Target, the HTH-type transcriptional regulator BetI from Microbacteriaceae: MVRQVPHGSGRDLLVATTVGIVAEKGLRGMTFRAVAERAGVNNSLIAHHFGDRESLLAAALDWSVERSIETTGLLDLATSGAFADGLLDSVADRPELQAFQYEMILESRRNPRYKPYVSRLYTRYNEVVQASLSEHGIDDPSGAIARSAFATLDGVVLQFMAGVDPELLRAALHNLWQGLLGDDTRVQPGALATDEQPHSSNDVGLLTET

Starting design, a 67-residue minibinder: SLAEIAKALDEEIGALMDYADEAEMGDGPYSPAEREARKRYYRRQARIVLAQLREVLRAMEEEARRQ

The predicted pose of the binder on its target:
Amino acid sequence: MVRQVPHGSGRDLLVATTVGIVAEKGLRGMTFRAVAERAGVNNSLIAHHFGDRESLLAAALDWSVERSIETTGLLDLATSGAFADGLLDSVADRPELQAFQYEMILESRRNPRYKPYVSRLYTRYNEVVQASLSEHGIDDPSGAIARSAFATLDGVVLQFMAGVDPELLRAALHNLWQGLLGDDTRVQPGALATDEQPHSSNDVGLLTET
Amino acid sequence: SLAEIAKALDEEIGALMDYADEAEMGDGPYSPAEREARKRYYRRQARIVLAQLREVLRAMEEEARRQ
Repeated sequence: MVRQVPHGSGRDLLVATTVGIVAEKGLRGMTFRAVAERAGVNNSLIAHHFGDRESLLAAALDWSVERSIETTGLLDLATSGAFADGLLDSVADRPELQAFQYEMILESRRNPRYKPYVSRLYTRYNEVVQASLSEHGIDDPSGAIARSAFATLDGVVLQFMAGVDPELLRAALHNLWQGLLGDDTRVQPGALATDEQPHSSNDVGLLTET
Repeated sequence: SLAEIAKALDEEIGALMDYADEAEMGDGPYSPAEREARKRYYRRQARIVLAQLREVLRAMEEEARRQ
């Protein structure tokens, strides 16, 4: 007997399950039947919400981007010094989100039908970064500053997933932060050595919402 | 039983939707027009089976209310 999942939570369950399957097995392992089996739901529930594989993957991609924005605290990038310290821990908590997104990005090279969705991913990320910078007073009408900042974040996350030492990556993020904000508001540890570094003490807390 | 029929129809919906996606994404010898035609065929079949499943589910609900 196949099970029915409450409406609403069923859609989120399906996209989250899709992200997990693709992250684990690649796009070739993602089928409606595989999603239904892993999620413990009827195939008709998937048919009700999505209609085809492209629609499900597109929805999963949009969902995964919003989850990444939420869990990394990207909206608070410019207003929280703890962002740079906590980013890699946030990615480590939900590595399937970035793995899925990279699979889709590479697939869009081979399959042009996915290019609009990947374009939407980059647009969304750059808009969020640009909004955070604007809130901090950084004028970026072309979006070029936001695009450079996001490209650096994305490259650091890619190196992290490849096994590069997190301390090297945190140093790179710290350098980006200082250069981006023109910032001397943070006390450098050597100069005013109190062990009060509030930005790093709540790295897990950055996942609880701003 | 109606329950067994519903389960079989649901499994068929999943298969037909996967066949539609495989037809669209296949690297086989099909032309773009043929791929599109195969995709439309499988999607249409899935909709027909979904309608049948909905009727079976209504019948199961009706049967349960009589008992």

The site on the target combined basic side chains (Arg28, Arg33, Arg53, Arg113), an acidic pair (Asp52, Glu54), polar groups (Asn42, Asn43, Ser44, His48, Tyr114) and surface suited to nonpolar packing (Phe32, Ala47, Gly51). All structures and changes in binding were computed, and none was measured. The starting design had no reliable pose and served as the first working design.

## Variant 1: Ala3 to Glu, Asp10 to Ser

Both replacements lay in the binder's first helix, where no contacts could yet be assigned. Versus the working design, the variant was predicted to bind worse and was dropped. It too lacked a reliable pose, so contacts could not explain the loss or apportion it.

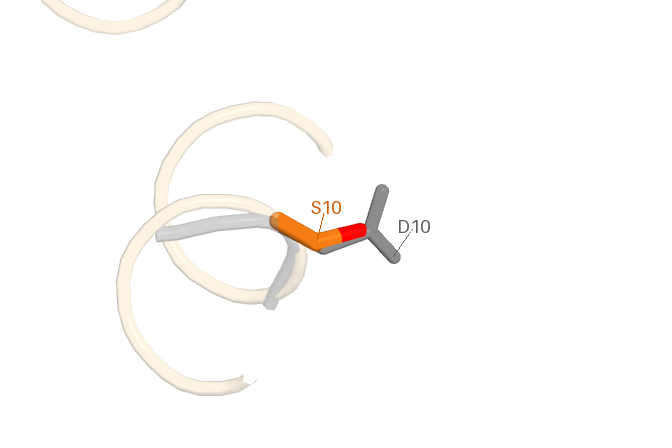
Asp10 to Ser, with the old binder laid onto the new pose, the old side chain gray and the new orange; target residues, otherwise blue, are too distant to appear. Each close-up shows one of several predicted models, with close polar atoms joined by dashes; a bond that most other predictions lack is treated as absent in the text.

## Variant 2: Asp21 to Ser

Asp21, also in the first helix, had no assignable partners. Given serine there, binding was expected to improve, and this became the working design. A credible pose emerged, with Ser21 against target Arg53. Removing a negative charge near target Asp52 may have eased docking.

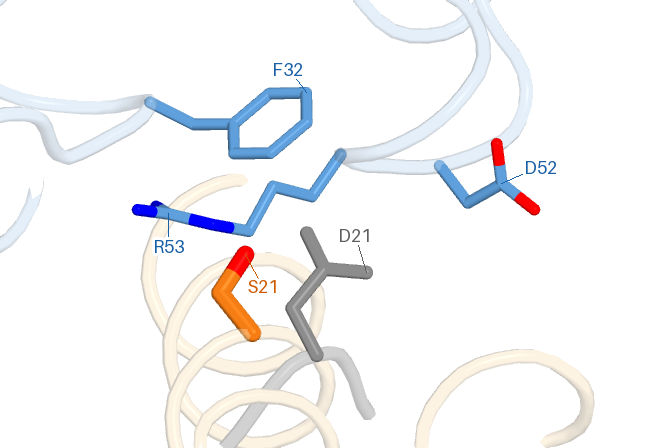
Asp21 to Ser, with target Phe32, Asp52 and Arg53.

## Variant 3: Lys39 to Arg, Arg43 to Tyr

In the second helix, Lys39 sat near the like charge of target Arg113, and Arg43 formed a salt bridge with target Asp52. The replacements left a far stronger predicted binder, and both were carried forward.

Arg39 remained near target Arg113, while Tyr43 lay against target Asp52 and hydrogen-bonded to the backbone of target Arg53. Binder Arg54 gained a hydrogen bond to target His48. Binder Ser21 lost its contact, and binder Glu24 moved away from target Glu54 and Arg113. Tyrosine's combination of ring and hydroxyl was a plausible source of the gain, but neither replacement was tested alone.

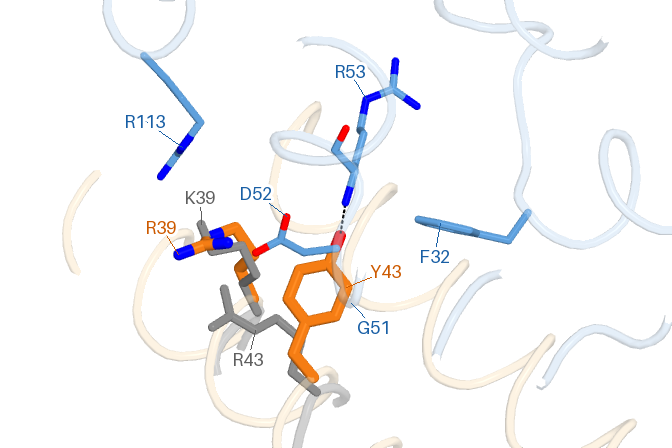
Arg43 to Tyr and Lys39 to Arg, with target Gly51, Asp52, Arg53 and Arg113.

## Variant 4: Asp27 to Asn, Tyr43 to Ile

Asp27, in the binder's loop, formed a salt bridge with target Arg28, and Tyr43 engaged target Asp52 and Arg53. The computed outcome for engagement of the target was a large loss, and neither replacement was kept. No dependable pose remained. Asparagine lacks the charge and isoleucine the hydroxyl, so either could have been responsible.

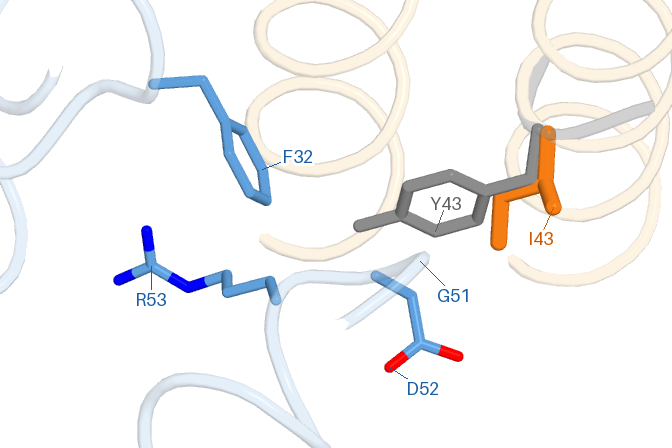
Tyr43 to Ile, laid onto the earlier pose, with target Phe32, Gly51, Asp52 and Arg53.

## Variant 5: Glu24 to Ile, Leu53 to Tyr

Glu24, in the first helix, hydrogen-bonded to target Tyr114, and Leu53, in the second, grazed target Ser44. The variant's predicted affinity decreased sharply, and it was set aside.

Ile24 only brushed target Asn111, while Tyr53 rested on target Ser44 and hydrogen-bonded to target Asn42. Binder Arg39 gained a salt bridge with target Glu54, but binder Met17 left target Gly51. The new contacts apparently did not make up for those lost.

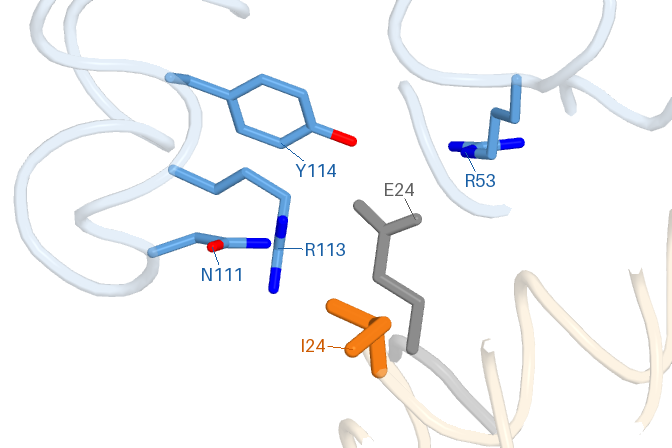
Glu24 to Ile, with target Arg53, Asn111, Arg113 and Tyr114.

## Variant 6: Met25 to Lys

Met25, at the end of the first helix, lay against target Arg28 and Arg53. Compared with the working design, the lysine variant was modelled to bind far worse and was discarded. It could not be placed reliably, probably because two arginines that accommodated a neutral, flexible chain repelled a positive one.

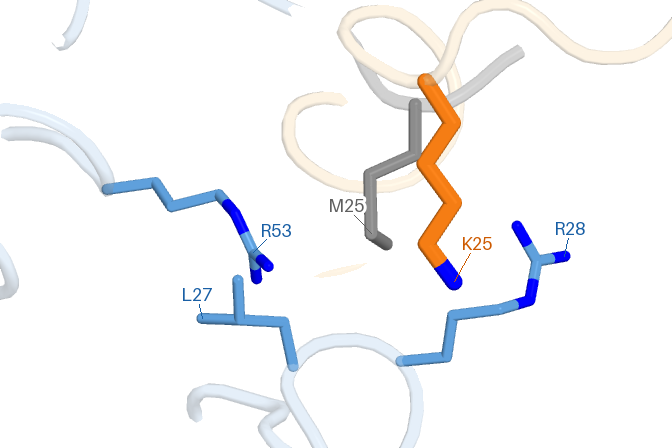
Met25 to Lys, laid onto the earlier pose, with target Leu27, Arg28 and Arg53.

## Variant 7: Glu11 to Ala, Asp27 to Val

Glu11, in the first helix, just reached target Asn43, and Asp27 paired with target Arg28. Given these replacements, expected binding was greatly diminished, and the working design stood. The pose became uncertain. Loss of the loop's salt bridge was again a plausible cause, though not an isolated one.

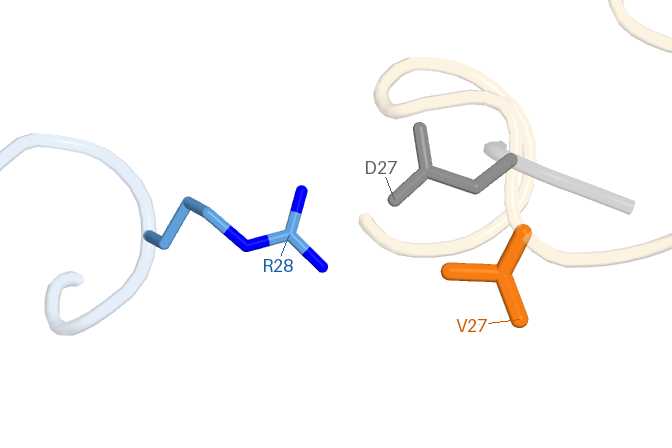
Asp27 to Val, laid onto the earlier pose, with target Arg28.

## Variant 8: Asp18 to Ile, Asp27 to Trp

Asp18, in the first helix, sat against target Thr31 and Phe32, hydrogen-bonded to the target backbone at Phe32 and Arg33, and formed a salt bridge with that arginine. Asp27 held target Arg28. Replacing both left a much weaker predicted binder, which was not kept. No trustworthy pose was found, presumably because hydrophobic side chains could reproduce neither charge pair.

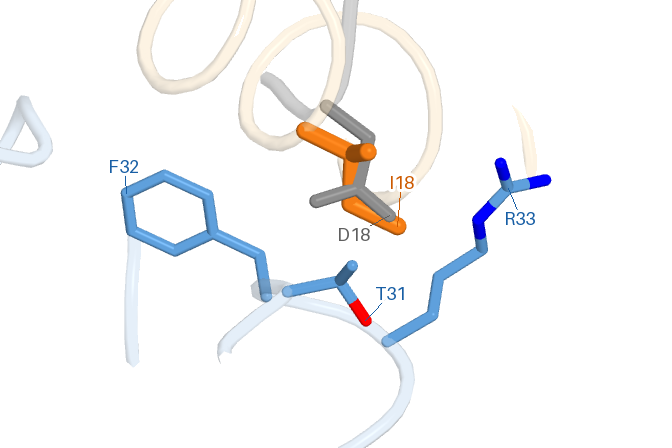
Asp18 to Ile, laid onto the earlier pose, with target Thr31, Phe32 and Arg33.

## Variant 9: Asp18 to Arg

Asp18, with its network spanning target Thr31 to Arg33, was now replaced alone. The modelled outcome was a large loss of engagement, and aspartate stayed. The variant had no settled pose. Arginine would face a like charge in target Arg33 and could not accept backbone hydrogen bonds, so both replacements tried here suggested a need for the carboxylate.

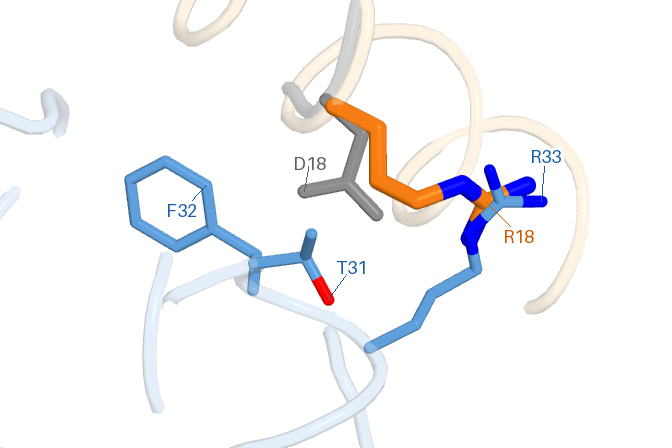
Asp18 to Arg, laid onto the earlier pose, with target Thr31, Phe32 and Arg33.

## Variant 10: Ile5 to Arg

Ile5, early in the first helix, had no consistent contact with the target. The variant's predicted affinity increased, and it became the working design. Arg5 had no steady partner either, but binder Glu24 now lay against target Arg53 and formed a salt bridge with it. The effect seemed indirect, and the contacts did not show how it arose.

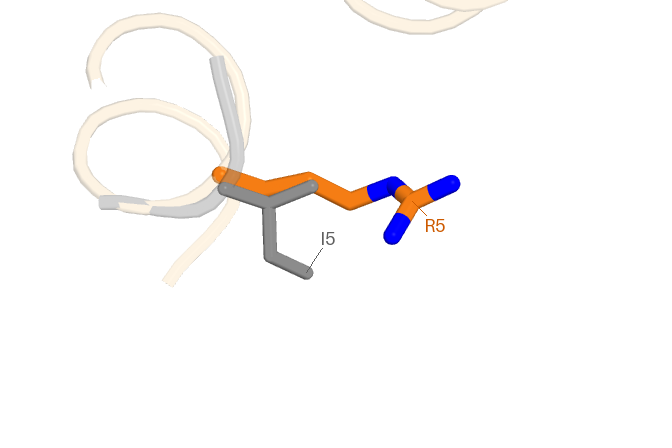
Ile5 to Arg, with no target residue near enough to draw.

## Variant 11: Glu11 to Gln

Glu11 made only glancing contact with target Asn43. Versus the working design, the glutamine variant was predicted to bind about equally well, and glutamate was retained. Gln11 made the same light contact, suggesting that charge mattered little at this edge of the interface.

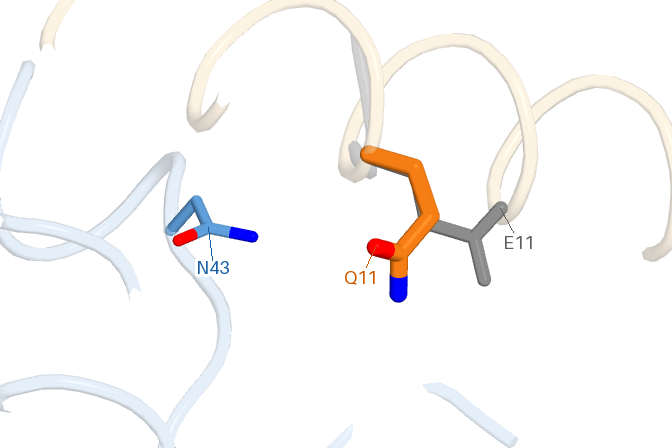
Glu11 to Gln, with target Asn43.

## Variant 12: Glu24 to Asp

Glu24 now joined target Arg53 through a salt bridge and target Tyr114 through a hydrogen bond. Given aspartate, binding was expected to diminish, and the replacement was dropped. Asp24 merely skimmed target Arg53, Asn111 and Arg113. With the same charge but one methylene fewer, it probably lacked the reach for either bond.

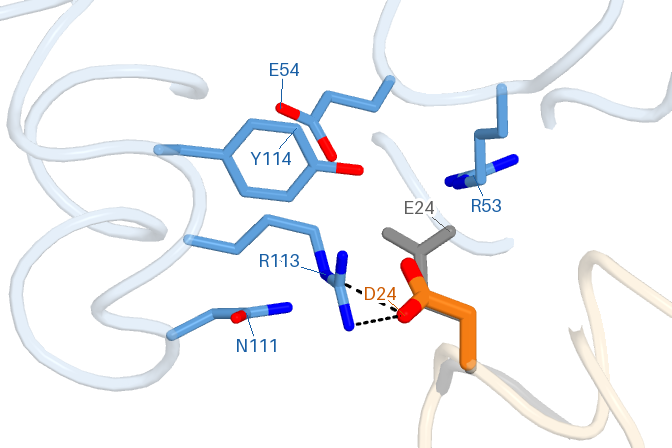
Glu24 to Asp, with target Arg53, Asn111, Arg113 and Tyr114.

## Variant 13: Glu24 to Ser

The same glutamate, spanning target Arg53 and Tyr114, gave way to a small neutral residue. This left the binder far weaker in the prediction, and Glu24 stayed. Ser24 had no lasting contact, and binder Arg54 lost its bond to target His48. All three replacements at position 24 were consistent with a need for both length and negative charge.

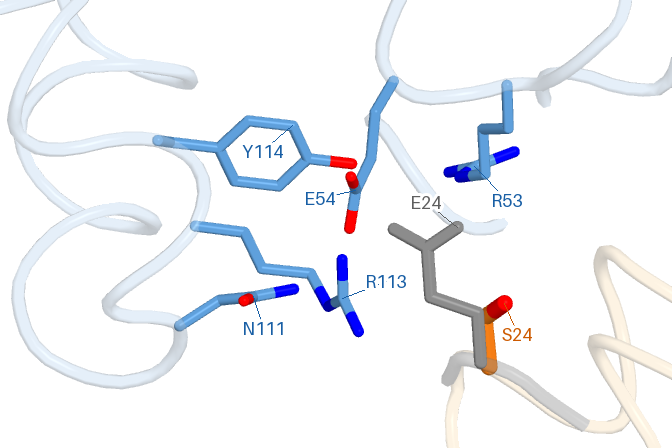
Glu24 to Ser, with target Arg53, Asn111, Arg113 and Tyr114.

## Variant 14: Arg54 to Leu

Arg54, in the second helix, hydrogen-bonded to target His48. The predicted outcome for engagement was a large loss, and arginine was kept. Leu54 found no steady partner and the pose shifted. Binder Glu24 lost its salt bridge, while binder Tyr43 and Leu50 came away from target Gly51 and Ser44, respectively. The long polar side chain had probably helped hold the binder in register.

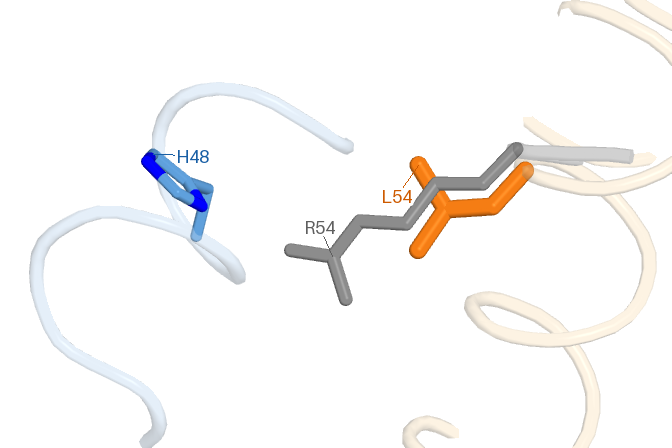
Arg54 to Leu, with target His48.

## Variant 15: Ile13 to Leu, Tyr43 to Glu

Ile13, in the first helix, rested on target Asn43 and Ser44. Binder Tyr43 covered target Gly51 and Asp52 and bonded to the backbone of target Arg53. The variant's computed affinity decreased greatly, and it was discarded.

Leu13 kept the same partners, whereas Glu43 placed a negative charge beside target Asp52. Binder Met17 traded target Ala47 and Gly51 for Asp52, and binder Asp18 lost its packing against target Phe32. Binder Glu24 bonded to target Asn111 but approached the like charge of target Glu107. Exchanging the ring for a repelling acid seemed the likelier cause, although Leu13 was not tested alone.

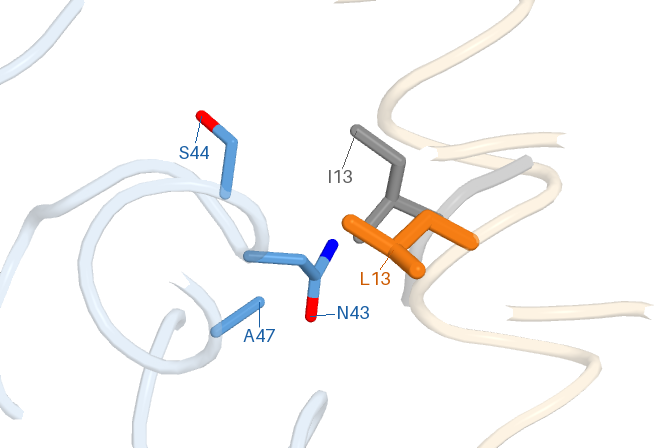
Ile13 to Leu, with target Asn43, Ser44 and Ala47.

## Variant 16: Met17 to Ala

Met17, in the first helix, nestled against target Phe32, Ala47 and Gly51. Against the working design, the alanine variant was predicted to bind far worse and was not adopted. It had no reliable pose, probably because a methyl group could not fill the space that methionine had occupied.

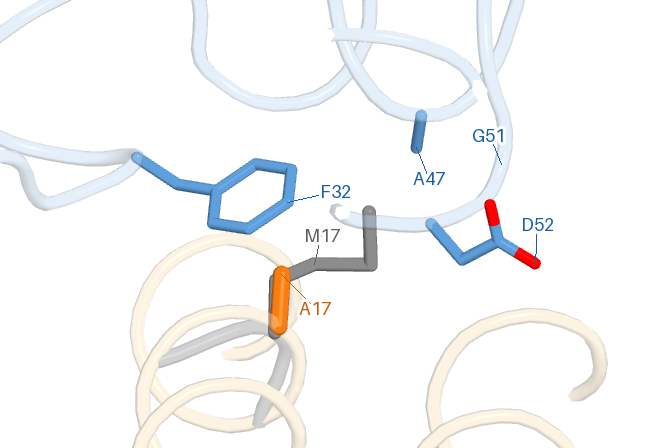
Met17 to Ala, laid onto the earlier pose, with target Phe32, Ala47, Gly51 and Asp52.

## Final design

Variant 10 was the best overall and was predicted to bind far better than the start, with a confidently modelled interface. It carried Ile5 to Arg, Asp21 to Ser, Lys39 to Arg and Arg43 to Tyr.

Final sequence: SLAERAKALDEEIGALMDYASEAEMGDGPYSPAEREARRRYYYRQARIVLAQLREVLRAMEEEARRQ

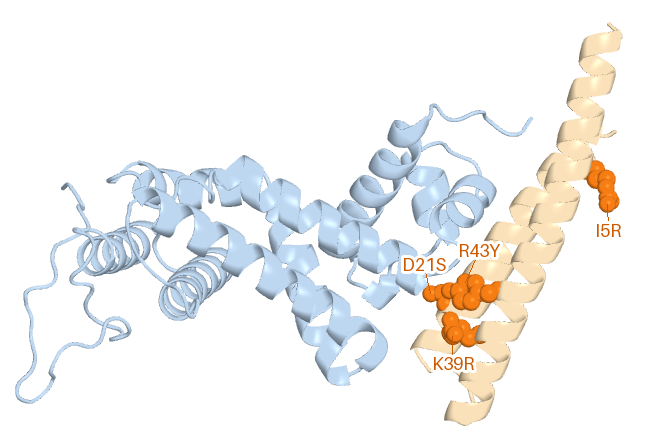
The final complex, with the target pale blue, the binder pale orange and side chains that differ from the start as orange spheres.

## What the predictions favored

On the binder's first helix, single replacements supported a carboxylate at 18 for target Arg33 and the adjoining backbone, and an acid of glutamate's length at 24 for target Arg53 and Tyr114. They also favored long nonpolar side chains at 17, against target Phe32, Ala47 and Gly51, and at 25, against target Arg28 and Arg53. Serine was preferred to aspartate at 21, and arginine to isoleucine at 5, outside the interface. On the second helix, the predictions favored a long hydrogen-bond donor at 54 for target His48.

Support was less direct for binder Tyr43 over target Gly51 to Arg53, binder Asp27 opposite target Arg28, and binder Asp10 and Ile13 at target Asn43 and Ser44, since these changed only in pairs. Binder Glu36, paired with target Arg113, and binder Leu50, against target Ser44 and Ala47, were never varied.

The predictions argued against positive charge at binder positions 18 and 25, shorter side chains at 17 and 24, leucine at 54, and probably an acid at 43 or an uncharged residue at 27.